# Side-chain replacements in a nanobody against a Listeria booriae YopX domain protein

The target was a YopX protein domain-containing protein from Listeria booriae, and the sequence used may represent a single domain of it.

Target sequence: MKTSEYEEIRKNEGDRYEFKYKGFDCKIIRIEPSTNGHLCGYVAIPWESKLHGISIPEIEGKYDIHTHGGITYAEFERDNQYWLGFDCAHAGDLIPTFKYFYNSGETYRDMEYVKKNLMLMVDSIIEVGVR

The site spanned a helical patch (I56, P57, E60 and G61), strand residues such as I31, H38, T72 and D87, and several loops, including the G69–I71 and A89–A91 segments. It combined nonpolar surface with acidic side chains and accessible backbone groups. The binder was a nanobody (VHH) of 124 residues.

Starting sequence: QVQLVESGGGLVQAGGSLTLSCVASGRTRNTNVIGWFRQAPGKEREFVAAILLKGDGTNYADSVKGRFTISRDDAKNTVYLQMNSLKPEETAVYYCAAANSYFALPPEKRYAYWGQGTQVTVSS

Predicted complex (target, then binder):
Amino acid sequence: MKTSEYEEIRKNEGDRYEFKYKGFDCKIIRIEPSTNGHLCGYVAIPWESKLHGISIPEIEGKYDIHTHGGITYAEFERDNQYWLGFDCAHAGDLIPTFKYFYNSGETYRDMEYVKKNLMLMVDSIIEVGVR
Amino acid sequence: QVQLVESGGGLVQAGGSLTLSCVASGRTRNTNVIGWFRQAPGKEREFVAAILLKGDGTNYADSVKGRFTISRDDAKNTVYLQMNSLKPEETAVYYCAAANSYFALPPEKRYAYWGQGTQVTVSS
């Protein structure tokens, strides 16, 4: 991605977006804007959820959770909430600062794309249910 | 669910060579990276090398550059670690690990799937 195109994208959509969807806390974060610049989506998992506190292999082995490219984040954070997430750094994704991707036809996954996939992720988490 | 099975470990003299293999099976369509890690007794697990499964790219720990080579055979779903000029301090259990994302080059905690490990012993 050209530097001027990347700067325009960042100006228009920002580096961070937080929202609630069906009672779930969601956030979108631009990772390492100067060296990477891809977006990641995260959802906080309620302690009542069957997904709370279990590992990525356990989740992916037992449940059908919607993501972009698989779950890549599963951590307790400083707020003592358990967060699941995905990133936009998979085959076919354009990482804005990686010059060698320019000629391979990768797609930049923007804020709207990540938000849409987070909403689908939340819907699939709700279908898994509570304990 | 991705399953990883390492093989090729054993006993080798200092200066010698070994080739490790990692066979991946199961739902591998989201797997973008295979990496090798090692853990010596009483030490933390450390990164050795990683390879992209889609596209081109490898990454090596500075301590193994020029001596170790990571490669893949897509027809066999296998990643290889060729280890040359082995040193006694490289005695460790070697683990194969898989990540869904390119972002796993190299941080260990981004690898969600781990093999059982294969022992490498380098005698002096």

Numbering is sequential along each chain and follows no antibody scheme. Every structure and binding effect described here was predicted by computation, and none was measured.

In the starting model, the binder's third complementarity-determining region (CDR3) supplied most of the interface. Its N100 hydrogen-bonded to target E60, I71 and H90, and its S101 to target D87 and A89. Binder Y102 and F103 lay against the loops and strands, while A112 and Y113 faced the helical patch.

## Round 1: A112H

Under A112H, the predicted affinity of the binder rose. The CDR3 alanine had rested against target I56 and P57, whereas histidine kept I56 and exchanged P57 for T72. The larger side chain may have helped by spanning helix and strand, with a polar ring suited to a threonine neighbour. The replacement was carried forward.

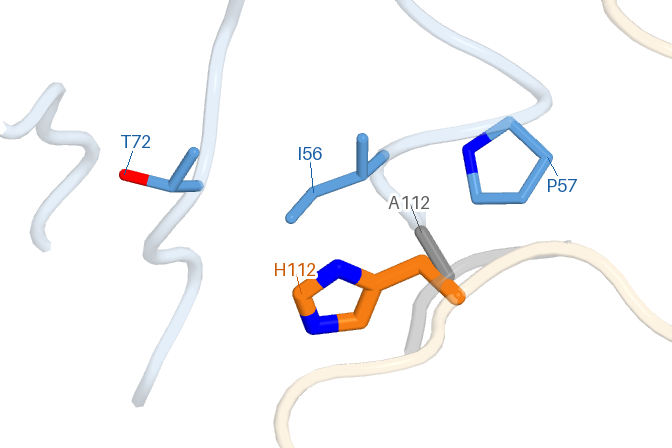
A112H is shown with target I56, P57 and T72, with the old side chain in gray, the new one in orange and target residues in blue. Here and below, any dashes link polar atoms that lie close in one sampled model; a bond that most other predictions lack is treated as absent in the text.

## Round 2: N30H + N32E + F103Y

Provided N30H + N32E + F103Y were present, the binder's modelled hold on the target tightened. In CDR1, H30 lay against target G69 and G70, as the asparagine had. Binder E32 stayed against target H90 but traded the asparagine's hydrogen bond to that residue for one to the A91 backbone. In CDR3, Y103 retained contact with target I31 and H38 and added a hydrogen bond to the target's own E32. Either new bond could have helped, but this round did not separate the three replacements. All were kept.

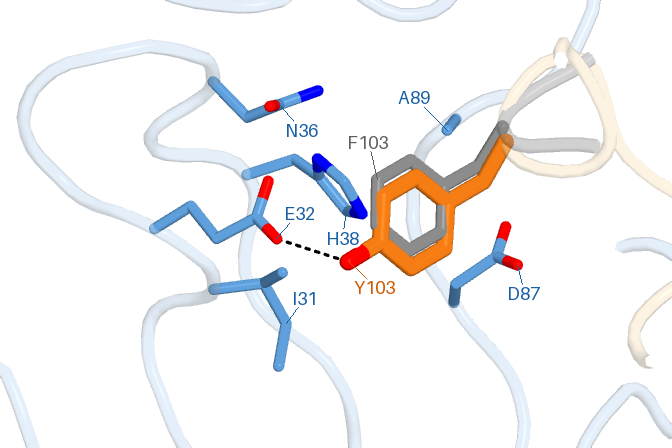
F103Y is shown with target I31, E32, N36, H38, D87 and A89.

## Round 3: Y113M

The next case was Y113M, which greatly worsened predicted binding. The CDR3 tyrosine had covered target P57 and hydrogen-bonded to E60. The methionine variant could not be placed reliably on the target, so its contacts were unknown. A flexible chain was plausibly a poor substitute for a flat ring against proline, and Y113 was retained.

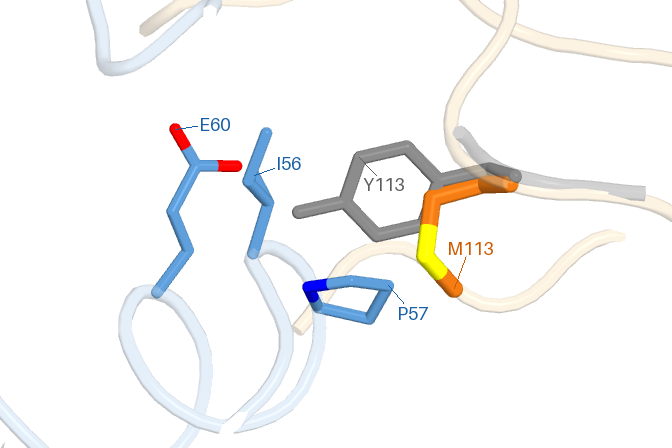
Y113M is shown with target I56, P57 and E60.

## Round 4: R27M

The R27M variant's computed affinity appeared lower than that of the best design so far. In that design, R27 of CDR1 donated a hydrogen bond to the backbone of target E60. Methionine, which lacks a side-chain donor, made no lasting contact. The binder also shifted: Y102 lost its backbone bond to target A89 and its contact with H90, and Y103 left target I31. The arginine may therefore have helped orient the binder, and it stayed.

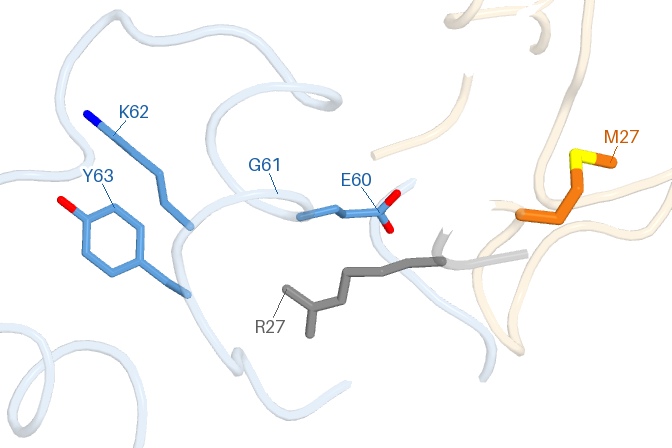
R27M is shown with target E60, G61, K62 and Y63.

## Round 5: Y102F

Predicted binding by the Y102F variant surpassed that of the best design so far. This CDR3 residue kept its backbone-to-backbone hydrogen bond with target A89 and its packing against A89 and H90, but now touched I95 in place of A91. Removing the hydroxyl probably let the ring settle against the nonpolar isoleucine. F102 was carried forward.

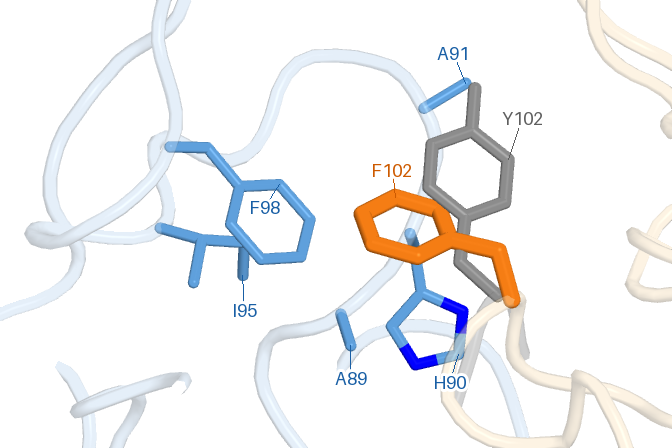
Y102F is shown with target A89, H90, A91, I95 and F98.

## Round 6: L52G

Under L52G, predicted affinity fell sharply. Neither residue at this CDR2 position touched the target consistently, yet contacts changed elsewhere. Binder H30 lost a hydrogen bond to the target G69 backbone, F102 moved from target A89 and I95 to A91, and binder E32 gained a bond to target H90. Glycine removes bulk and frees the backbone, so the leucine may have been bracing the neighbouring binding loops. L52 was retained.

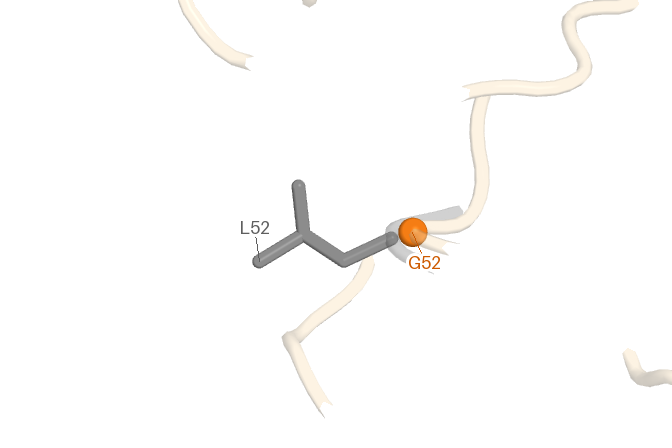
L52G is shown, with no target residue near enough to be drawn.

## Round 7: A104L

With A104L present, the binder's modelled hold loosened. Neither alanine nor leucine at this CDR3 position made a persistent target contact, so the contacts did not explain the result. The replacement was dropped.

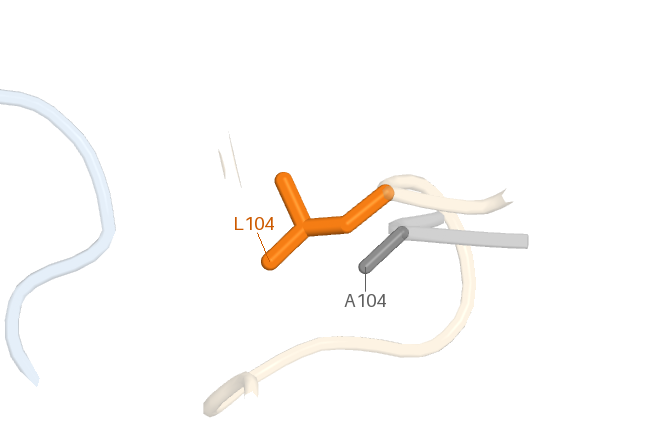
A104L is shown, with no target residue close enough to appear.

## Round 8: E32Q

Next came E32Q in the binder's CDR1, which made predicted binding much worse. Glutamine lay against target H90 and hydrogen-bonded to the A91 backbone just as glutamate had, leaving no lost contact to account for the drop. Charge was a possible cause, since a carboxylate accepts hydrogen bonds more strongly than an amide and could favor a nearby histidine. The binder kept E32.

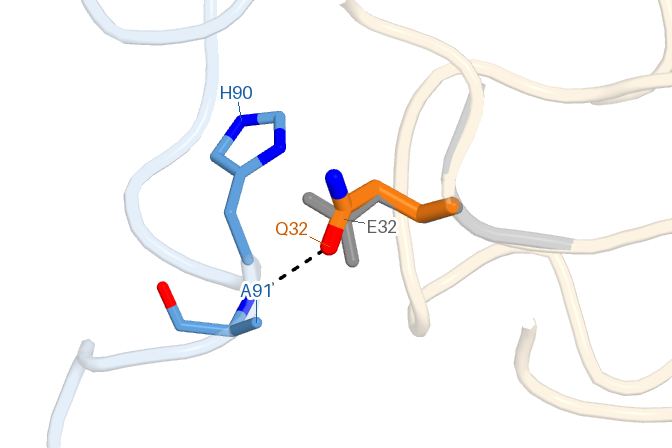
Binder replacement E32Q is shown with target H90 and A91.

## Round 9: H112W

The H112W variant's computed affinity appeared far lower than that of the best design so far. Histidine had fitted against target I56 and T72, but no dependable arrangement of the complex emerged with tryptophan. Its double ring may have been too large for the space. H112 stayed.

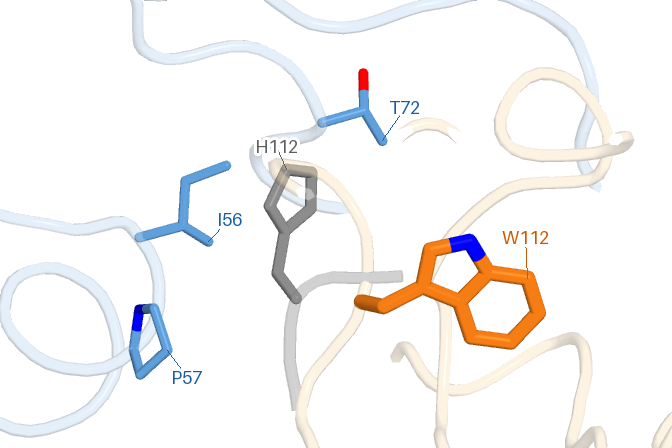
H112W is shown with target I56, P57 and T72, with the variant laid onto the earlier design's pose.

## Round 10: L52G + A104L + L105F

Predicted binding by the L52G + A104L + L105F variant trailed that of the best design so far. In CDR3, L104 now reached target F98, while F105, like G52 in CDR2, found no stable partner. Binder E32 gained a hydrogen bond to target H90. However, binder S101 and F102 both lost their bonds to the target A89 backbone, and F102 no longer packed against A89. The new contacts apparently did not compensate for these losses. None of the replacements was kept.

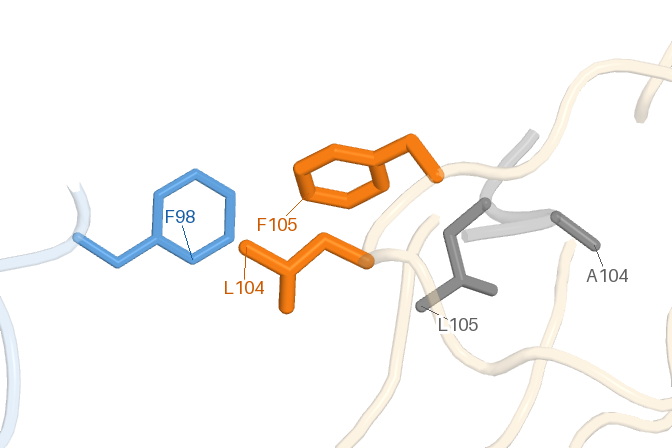
A104L + L105F are shown with target F98, with the old binder laid onto the new pose.

## Round 11: H112L

Under H112L, predicted affinity dropped steeply. Leucine preserved the contact with target I56 but not with T72. Elsewhere, binder Y103 lost its hydrogen bond to target E32, and binder E32 gained one to target H90. Together with the alanine and tryptophan results, this suggested that the position depended on histidine's shape or polarity more than on hydrophobic bulk. H112 was retained.

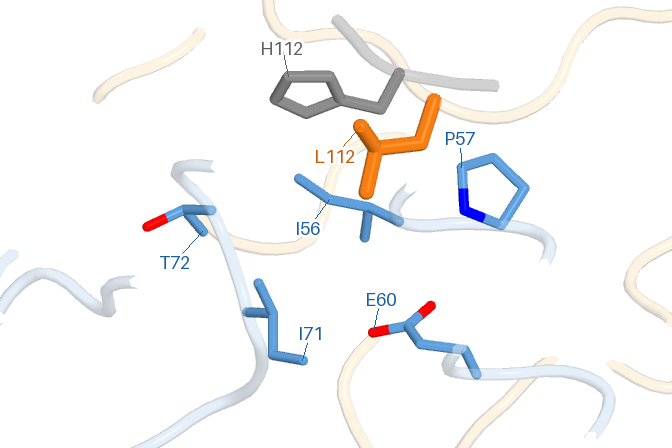
H112L is shown with target I56, P57, E60, I71 and T72.

## Round 12: N100D + F102V + Y103F

When N100D + F102V + Y103F were present in CDR3, the modelled hold loosened greatly. D100 kept its backbone bond to target H90 but lost the asparagine's bonds to E60 and the I71 backbone, and it placed a negative charge beside E60. Binder Y113 also lost its bond to that glutamate. The shorter V102 stayed on target A89 and H90 but missed I95. F103 gave up target I31 and E32, kept N36 and H38, and picked up F98.

Binder E32 gained contacts with target H90 and A91, as did L52 with target F101. Charge repulsion was a likely contributor to the net loss, although it was not tested alone. The set was discarded.

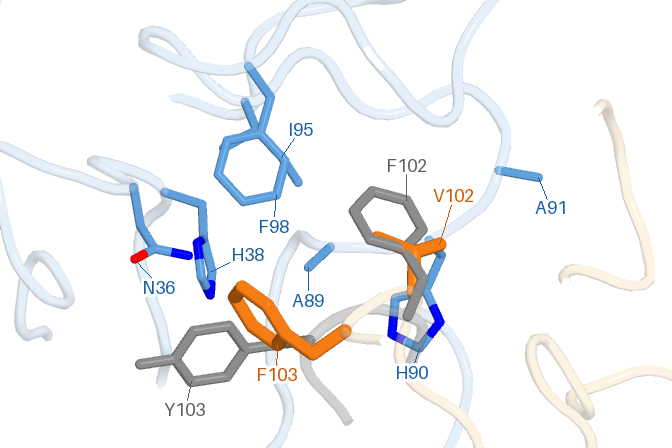
F102V + Y103F are shown with target N36, H38, A89, H90, A91, I95 and F98.

## Round 13: Y113F

The following case was Y113F, which left predicted binding about the same. Phenylalanine lost the hydrogen bond to target E60, stayed on P57 and added I56, while framework residue Q1 of the binder came against P57. The hydroxyl was thus either dispensable or offset by the new packing, and the contrast with methionine pointed to the ring as the important feature. Without a gain, Y113 remained.

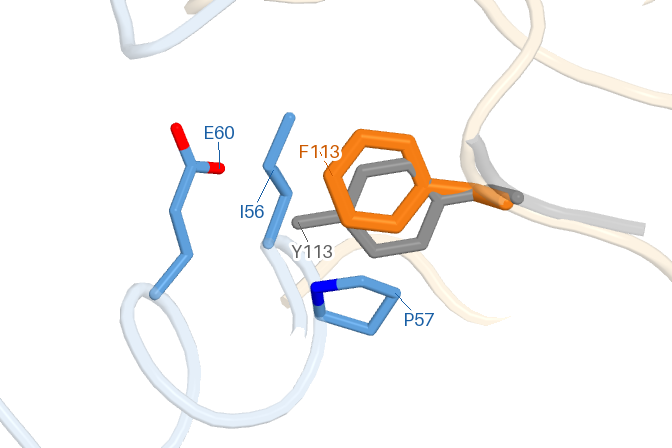
Y113F is shown with target I56, P57 and E60.

## Round 14: F102S

The F102S variant's computed affinity seemed lower than that of the best design so far. Serine preserved the backbone-to-backbone bond with target A89 and added a further hydrogen bond to that backbone, but lost the packing against A89, H90 and I95. The polar bond was probably worth less than the nonpolar surface the ring had buried. F102 was kept.

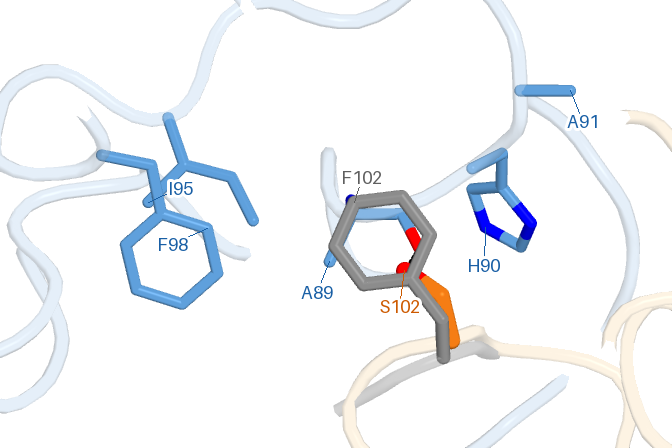
F102S is shown with target A89, H90, A91, I95 and F98.

## Round 15: Y103L

Predicted binding by the Y103L variant resembled that of the best design so far. Tyrosine had lain against target I31, E32, N36 and H38 and hydrogen-bonded to that glutamate, whereas leucine touched target A89 and F98. The alternative nonpolar packing apparently served about as well. Y103 was left in place.

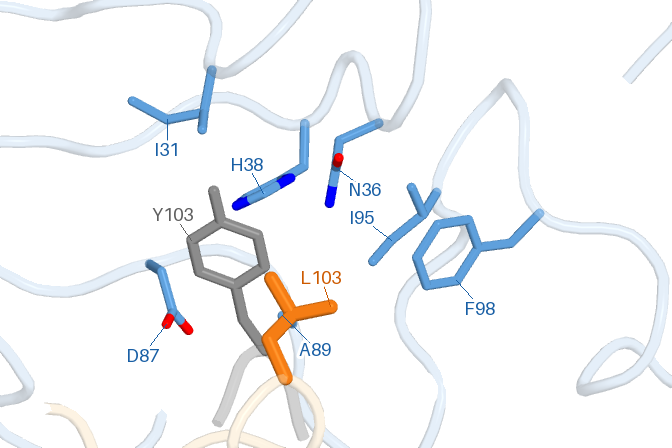
Y103L is shown with target I31, N36, H38, D87, A89, I95 and F98.

## Final design: N30H + N32E + Y102F + F103Y + A112H

The best design overall was the one reached in round 5. It was predicted to bind far better than the starting nanobody, and its interface was modelled with moderate confidence.

Final sequence: QVQLVESGGGLVQAGGSLTLSCVASGRTRHTEVIGWFRQAPGKEREFVAAILLKGDGTNYADSVKGRFTISRDDAKNTVYLQMNSLKPEETAVYYCAAANSFYALPPEKRYHYWGQGTQVTVSS

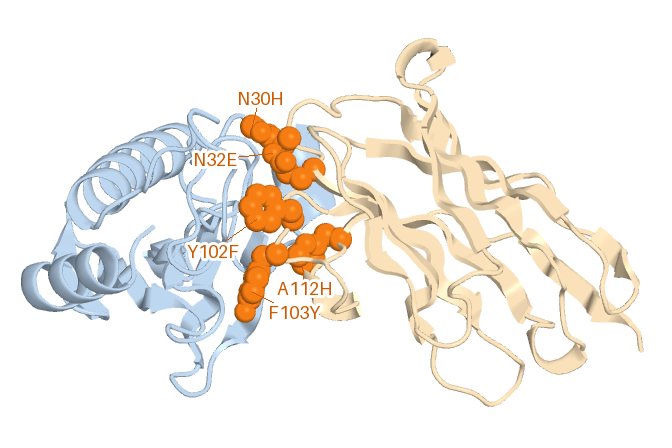
The whole final complex is shown with the target in pale blue, the binder in pale orange and the side chains that differ from the start as orange spheres.

## What the predictions favor against this target

The predictions favored an interface carried by CDR3. At its polar centre, binder N100 hydrogen-bonded to target E60, I71 and H90, and S101 to target D87 and A89, although neither was varied alone. Around it, they favored a nonpolar ring at binder position 102 reaching target I95, histidine at 112 spanning target I56 and T72, and an aromatic ring at 113 over target P57. Position 103 was more tolerant, accepting tyrosine or leucine.

In CDR1, the models preferred glutamate to glutamine at position 32, beside target H90 and A91. Binder H30 fitted against target G69 and G70, though its own contribution was not isolated. Binder R27, L52 and A104 were best left unchanged, despite making no consistent target contact in the final model.

The predictions argued against glycine at binder position 52, serine at 102, leucine or tryptophan at 112 and methionine at 113. Less directly, they also argued against an acidic residue facing target E60 and against changes that pulled CDR3 away from the backbone of target A89.